Designing a minibinder against a HicB family antitoxin

The target is a type II toxin-antitoxin system HicB family antitoxin from a Chloroflexota bacterium, possibly a single domain of it: MDVHDYVRLPYHIGMMRSETVDGNVGWVSWVEELEGCISQGETPAEAASMIYEAMELWIETALESGEAVPFPRPEPAHSGRFQVRLPSSLHTALVRAAEREGVSLNQYVSNSLAAASGWWEVDEGIPARVS

The starting binder has 85 residues: HEDEEDETEEERRRRKRRELKEKLEIDILIAENDKKLIAVLERKIASGDSGDDIDVLKKKIIRLKAQLKNVEEDIAKIKAILAAD

Backbone model:
Amino acid sequence: MDVHDYVRLPYHIGMMRSETVDGNVGWVSWVEELEGCISQGETPAEAASMIYEAMELWIETALESGEAVPFPRPEPAHSGRFQVRLPSSLHTALVRAAEREGVSLNQYVSNSLAAASGWWEVDEGIPARVS
Amino acid sequence: HEDEEDETEEERRRRKRRELKEKLEIDILIAENDKKLIAVLERKIASGDSGDDIDVLKKKIIRLKAQLKNVEEDIAKIKAILAAD
Repeated sequence: MDVHDYVRLPYHIGMMRSETVDGNVGWVSWVEELEGCISQGETPAEAASMIYEAMELWIETALESGEAVPFPRPEPAHSGRFQVRLPSSLHTALVRAAEREGVSLNQYVSNSLAAASGWWEVDEGIPARVS
Repeated sequence: HEDEEDETEEERRRRKRRELKEKLEIDILIAENDKKLIAVLERKIASGDSGDDIDVLKKKIIRLKAQLKNVEEDIAKIKAILAAD
């Protein structure tokens, strides 16, 4: 595979707002699977453009050195399972709230996280948002 | 991240110092990548790569050099703060 083949793969691009010590605002971008592949821009659009150029360089350099280019992590089927450590009193409050609404604790927590994050499922036959 | 709730003064100083060191590491990586990108683009211009628009490459170099200057200034300021303790 050459550079053009790799850059078309679904690498995970991260981006975050950043400030200099003087308070100047910018945007940092990186490729999660490619260690040290990082760039910046004054706007999100610029940071996105610059990270693709940095990615090409990173991959080209690795290929020229005979190093393996990491593949993107497979888009994980996130299981929807994770662990959260909660204060005992919060756990009790959630159990009681779920009982009052007539739903499982799991359903109550899932609905609450969806509302808090603004997430909704965009899939045929599934509600776009649950309240 | 600047979370100052319920911290002692010593804990606050240690947290801010860690944050500055992390920022310094990120800035150094960005500067290294900016320098490499500039060198690649300058080589493309010098070789006369007929597939690329030279004006586009020159504009990219100007932007990268401005970014590099800004990040190098930030690096210098962070280093001065960390050295002052």

The site on the target includes strand residues such as Val28, Ile38 and Gln40, a loop carrying Val21 and Asp22, and a helical face with Met50, Glu53 and Leu57. The binder lays two helices across it. Every structure here, and every verdict on whether binding rises, falls or holds, comes from computation rather than measurement. Each round alters the running best, initially the starting design, and substitutions are carried forward only when they improve on it.

1. Is the variant with tyrosine in place of Leu29 and alanine in place of Lys77 predicted to bind more strongly or more weakly than the running best? More weakly. Tyr29, on the first helix, packs more closely against the target's Ile38, but Ala77, on the second, loses the lysine's packing and salt bridge with the target's Asp22. The lost charge pair is a plausible cause, though the tyrosine may contribute.

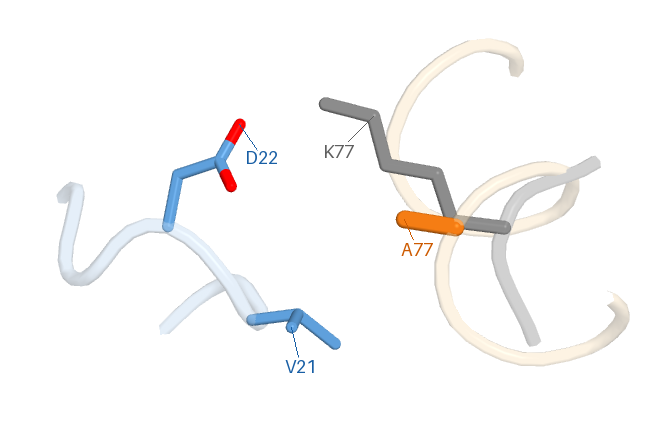
Alanine in place of Lys77 near the target's Val21 and Asp22, with the old side chain gray, the new one orange and target residues blue. These views use one predicted model apiece and draw its polar contacts as dashes; some don't hold up in repeat predictions, and the text doesn't count them.

2. With aspartate in place of Asn33 and valine in place of Leu37, would you expect a stronger or weaker binder? Weaker, by prediction. On the first helix, Asn33 hydrogen bonds to the backbone of the target's Gly36 and rests on its Ile38, while Leu37 lies against the target's Glu53, Ala54 and Leu57. The variant cannot be placed reliably on the target, so its contacts offer no explanation.

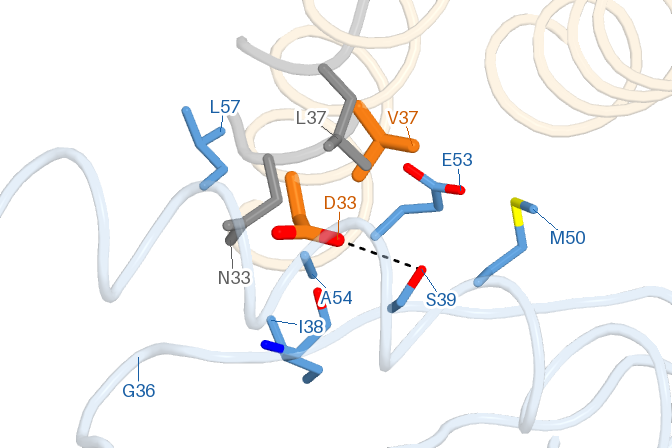
Aspartate in place of Asn33 and valine in place of Leu37, with the target's Gly36, Ile38, Glu53, Ala54 and Leu57.

3. Is the variant with methionine in place of Lys36 and lysine in place of Arg43 worth pursuing? Not for binding, which is predicted to stay about the same. Methionine packs against the target's Leu57 as the lysine did, suggesting that the charge matters little there. Neither residue at binder position 43 holds a lasting contact.

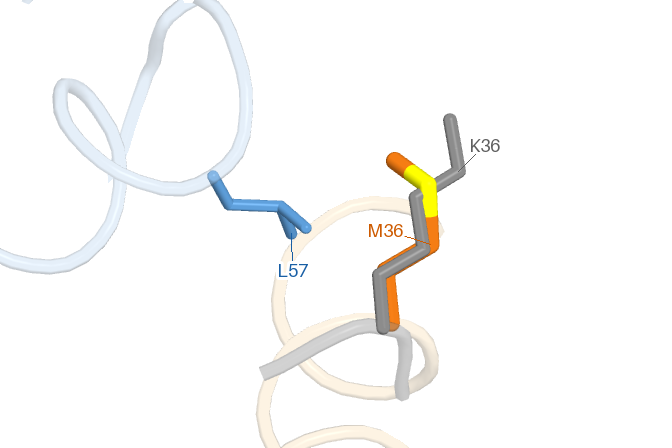
Methionine in place of Lys36, beside the target's Leu57.

4. Which way does predicted affinity shift with alanine in place of Val40 and tyrosine in place of Leu41? Upward. Both original first-helix residues only graze the target. Ala40 now packs against the target's Leu57, and Tyr41 hydrogen bonds to its Glu53. The smaller side chain may let the helix settle closer while the longer one reaches a polar partner. This variant becomes the running best.

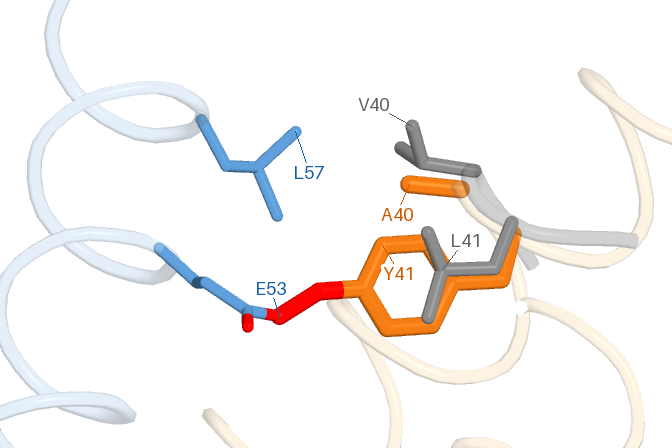
Alanine in place of Val40 and tyrosine in place of Leu41, with the target's Glu53 and Leu57.

5. Does isoleucine in place of Ala40, with leucine in place of Tyr41, give a stronger or weaker predicted binder? A weaker one. Ile40 only brushes the target's Leu57, and Leu41 loses the hydrogen bond to its Glu53. The pair resembles the starting one, and the result reinforces the previous round without separating the two positions.

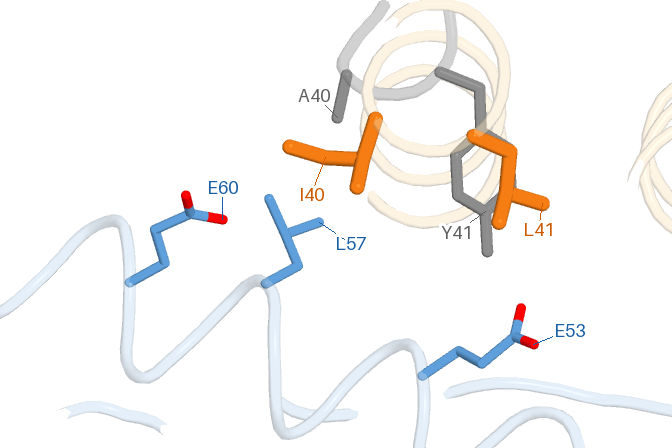
Isoleucine in place of Ala40 and leucine in place of Tyr41, near the target's Glu53, Leu57 and Glu60.

6. Given glutamate in place of Asp74 and valine in place of Lys77, would you call the result stronger or weaker? Binding is expected to weaken. Glu74, on the second helix, keeps the hydrogen bond to the backbone of the target's Val21 and adds packing on that residue. Val77 also meets Val21 but cannot pair with the target's Asp22, and the binder's Lys23 loses its hydrogen bond to the target's Ser18. As in round 1, removing Lys77 accompanies a decline.

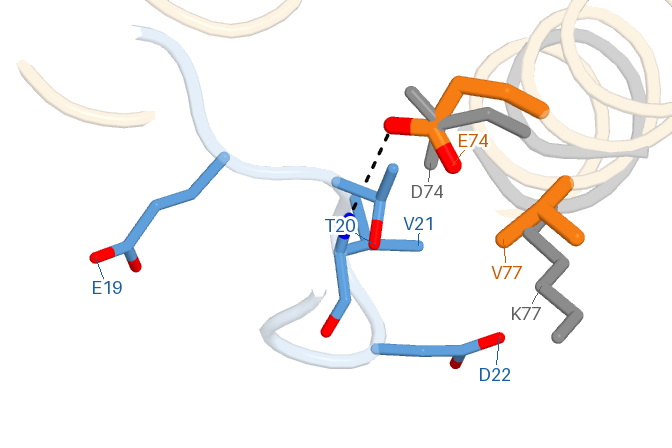
Glutamate in place of Asp74 and valine in place of Lys77, with the target's Thr20, Val21 and Asp22.

7. Is there a case for methionine in place of Leu29 and isoleucine in place of Leu64? Not on predicted binding, which is essentially unchanged. Met29 sits more snugly against the target's Ile38, and Ile64 rests on the target's Met50 just as leucine did. Both positions seem to tolerate a similar hydrophobic side chain.

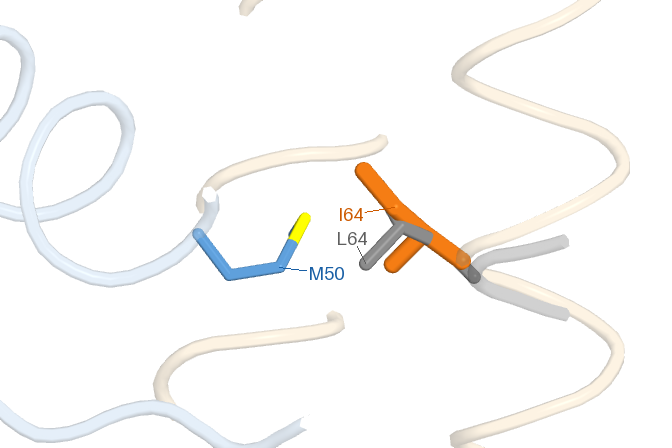
Isoleucine in place of Leu64, beside the target's Met50.

8. Predict how arginine in place of Lys23 and glycine in place of Ala40 shift affinity. Downward, in the computation. Arg23 keeps the hydrogen bond to the target's Ser18 and adds one to the backbone of its Glu19, while Gly40 loses close contact with the target's Leu57. Elsewhere, the binder's Tyr41 and Lys44 engage the target's Leu57 and Glu60, and its Arg63 leaves the target's Glu46. Glycine may cost more than these gains return, since it removes a methyl group and tends to destabilize helices.

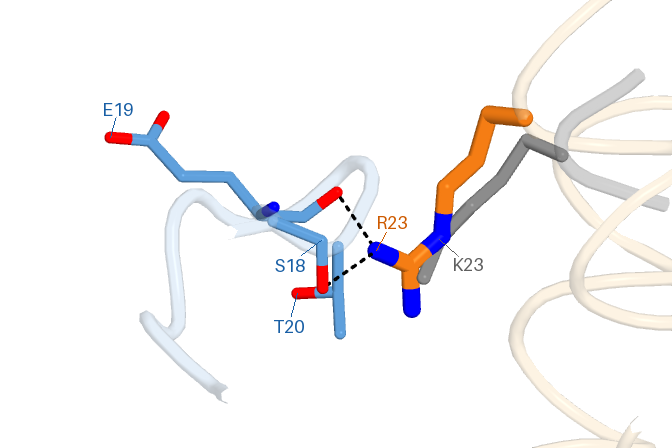
Arginine in place of Lys23, with the target's Ser18, Glu19 and Thr20.

9. Is the variant with leucine in place of Asn33 and arginine in place of Tyr41 modelled as stronger or weaker than the running best? Far weaker. Leu33 packs on the target's Ala54, abandoning the asparagine's contacts with the target's Ile38 and Gly36 backbone. Arg41 forms a salt bridge with the target's Glu53, while the binder's Arg63 stops packing on the target's Glu46. An unpartnered backbone group or a lost aromatic ring could each be costly.

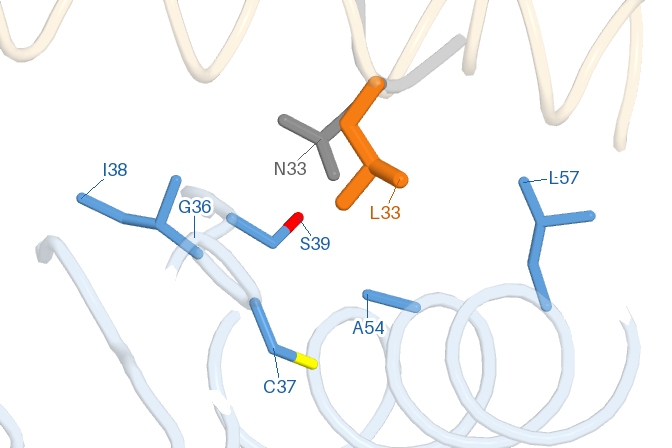
Leucine in place of Asn33, near the target's Gly36, Ile38 and Ala54.

10. With arginine in place of Lys60 and asparagine in place of Gln67, would you expect stronger or weaker binding? Weaker is the prediction. On the second helix, Arg60 preserves the packing and salt bridge with the target's Glu53. The shorter Asn67 hydrogen bonds to the target's Gln40, whereas the glutamine bonds to its Glu46, and the binder's Arg63 gains packing on the target's Met50. These contacts do not clearly explain the drop.

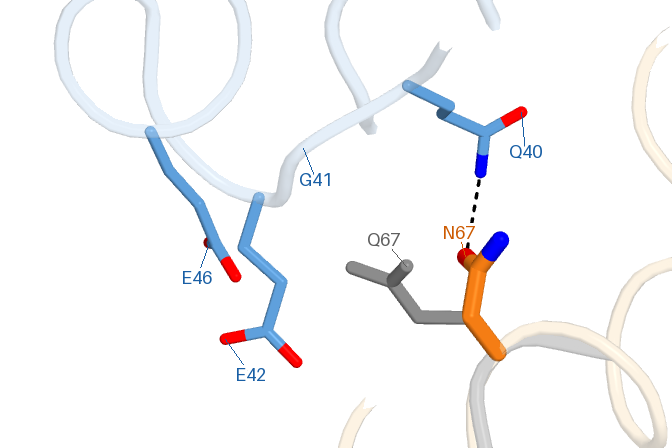
Asparagine in place of Gln67, with the target's Gln40 and Glu46.

11. Is leucine in place of Ile30, with asparagine in place of Leu37, worth pursuing? Yes, it is predicted to bind better. Leu30 retains the target's Val28, Ile38 and Gln40 and also reaches its Ser39, while Asn37 keeps only the target's Leu57. The binder's Ile26, Tyr41 and Lys44 pick up the target's Met16, Leu57 and Glu60, respectively, as its Arg63 and Leu64 release the target's Glu46 and Met50. The first helix may be seating better at some cost to the second. Both substitutions join the running best.

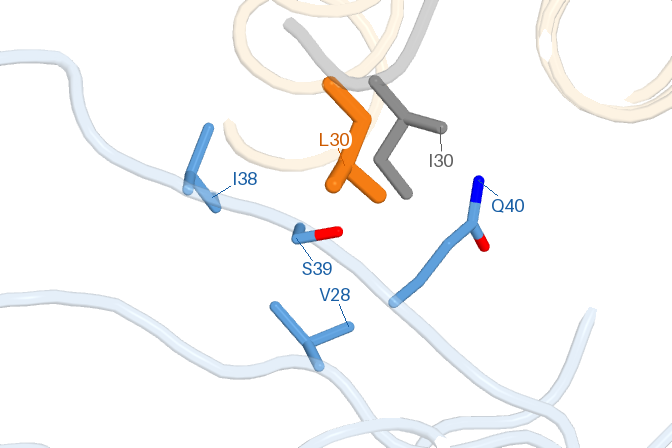
Leucine in place of Ile30, with the target's Val28, Ile38, Ser39 and Gln40.

12. In which direction do serine in place of Asn33 and glutamate in place of Asp74 move computed affinity? Upward. Ser33 still packs on the target's Ile38 and now hydrogen bonds to that residue's backbone instead of the target's Gly36. Glu74 again adds packing on the target's Val21, although the binder's Ile78 loses its own and Lys77 stops packing on the target's Asp22. Unlike in round 6, Lys77 is still present, but the serine could equally explain the difference. Both substitutions are carried forward.

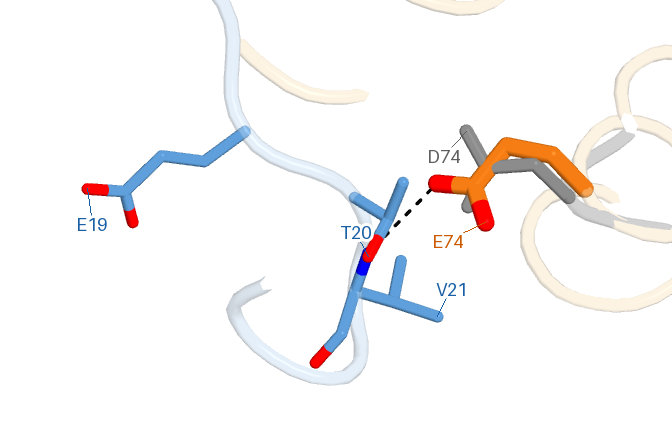
Glutamate in place of Asp74, with the target's Glu19, Thr20 and Val21.

13. Does asparagine in place of Val71, with glutamate in place of Ile81, make a stronger or weaker predicted binder? Neither; it is about on par with the running best. On the second helix, Asn71 turns a glancing contact with the target's Gln40 into a hydrogen bond, and the binder's Gln67 packs there too. Glu81 gives up close packing on the target's Val21, so gain and loss may cancel.

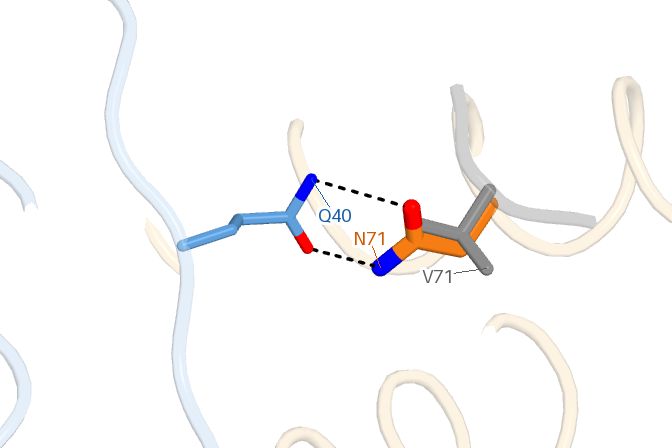
Asparagine in place of Val71, beside the target's Gln40.

14. With arginine in place of Ile26 and asparagine in place of Ile81, would you call the binder stronger or weaker? Neither; modelled binding is comparable to before. Arg26 stays against the target's Met16 but leaves its Val28, and Asn81 hardly meets the target's Val21. These hydrophobic contacts toward the edge of the interface appear replaceable.

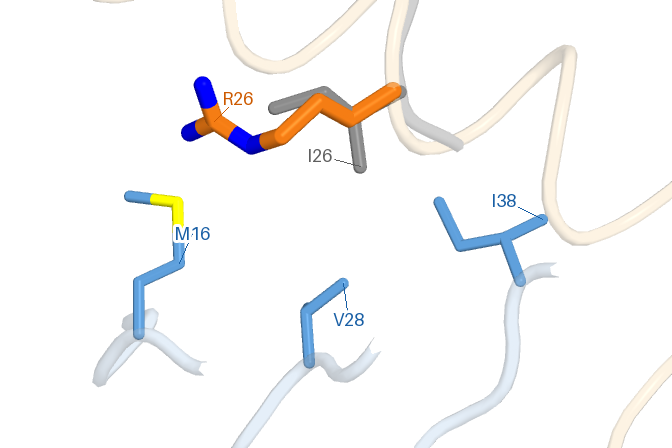
Arginine in place of Ile26, near the target's Met16, Val28 and Ile38.

15. Is the variant with glutamine in place of Arg63 and tyrosine in place of Glu74 worth taking further? No, it is expected to bind worse. Gln63 only skims the target's Met50, where arginine packs. Tyr74 covers the target's Thr20 and Val21 but loses the backbone hydrogen bond, which both acidic residues make, and the binder's Ile81 slips off that valine. New polar contacts from the binder's Arg43 to the target's Thr61 and Glu64 apparently fail to compensate.

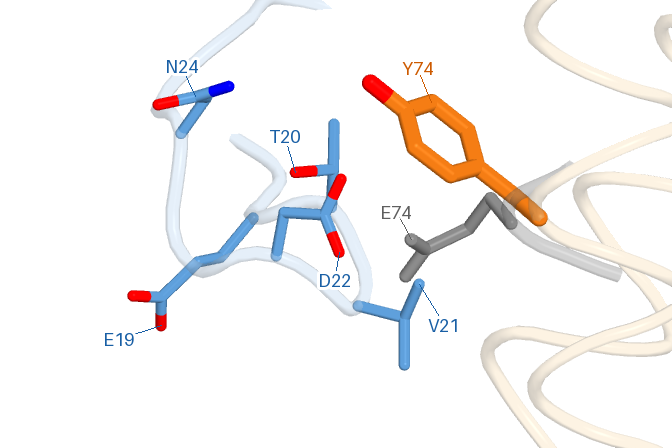
Tyrosine in place of Glu74, with the target's Thr20, Val21 and Asp22.

16. Predict the shift in affinity with arginine in place of Lys35 and serine in place of Ala66. Neither direction; affinity is expected to hold about level. These positions, one on each helix, make no consistent contact with the target before or after, which probably explains the result.

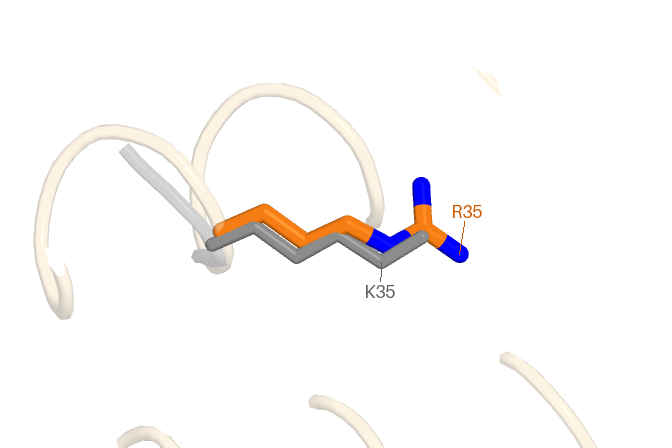
Arginine in place of Lys35, with no target residue close enough to draw.

17. Is the variant with glutamate in place of Arg18 and leucine in place of Asp85 predicted to be stronger or weaker? Neither; it roughly matches the running best. Binder position 18, on the first helix, and position 85, at the chain's end, stay clear of lasting target contacts, so even a charge reversal seems to matter little.

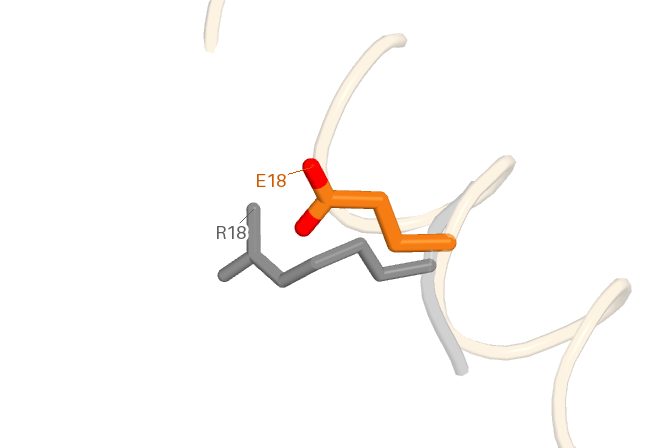
Glutamate in place of Arg18, with no target residue near enough to show.

18. With tryptophan in place of Tyr41 and methionine in place of Gln67, would you expect a stronger or weaker binder? Neither; the prediction is much as before. Trp41 keeps the packing on the target's Leu57 but drops the hydrogen bond to its Glu53. Met67 packs against the target's Gln40, Glu46 and Met50, where glutamine makes only light contact. The binder's Asp34 gains a hydrogen bond to the target's Gln40, while its Arg63 leaves the target's Met50. Either the tyrosine's hydrogen bond is dispensable or the new contacts offset its loss.

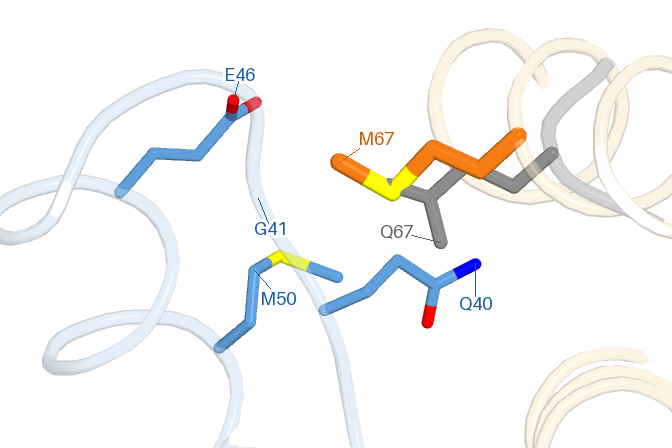
Methionine in place of Gln67, with the target's Gln40, Glu46 and Met50.

The best design overall comes from round 12 and carries Leu30, Ser33, Asn37, Ala40, Tyr41 and Glu74. It is predicted to bind far better than the start, with a confidently modelled interface: HEDEEDETEEERRRRKRRELKEKLEIDILLAESDKKNIAAYERKIASGDSGDDIDVLKKKIIRLKAQLKNVEEEIAKIKAILAAD

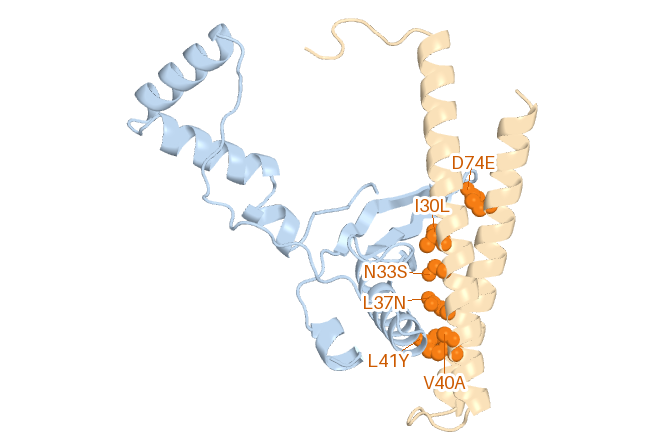
The final complex, with the target pale blue, the binder pale orange and side chains that differ from the start as orange spheres.

What does this target want from a binder? Substitutions came in pairs, so each preference is an inference. Against the target's strands, the predictions favor leucine at binder position 30, spanning Val28 to Gln40, and a small, neutral polar residue at 33 that can hydrogen bond to the backbone. Against the target's Leu57, they favor alanine at binder position 40 and an aromatic ring at 41, with asparagine accepted at 37.

The target's acidic Glu60, Glu53 and Asp22 pair with the binder's Lys44, Lys60 and Lys77, respectively, and the binder's Arg63 rests on the target's Met50. At binder position 74, the predictions favor an acidic side chain that bonds to the backbone of the target's Val21.

They argue against removing Lys77, and against aspartate or leucine at binder position 33, glycine or branched side chains at 40, leucine or arginine at 41, and tyrosine at 74. An added contact is not enough by itself, since several variants gain contacts and still fall in predicted affinity.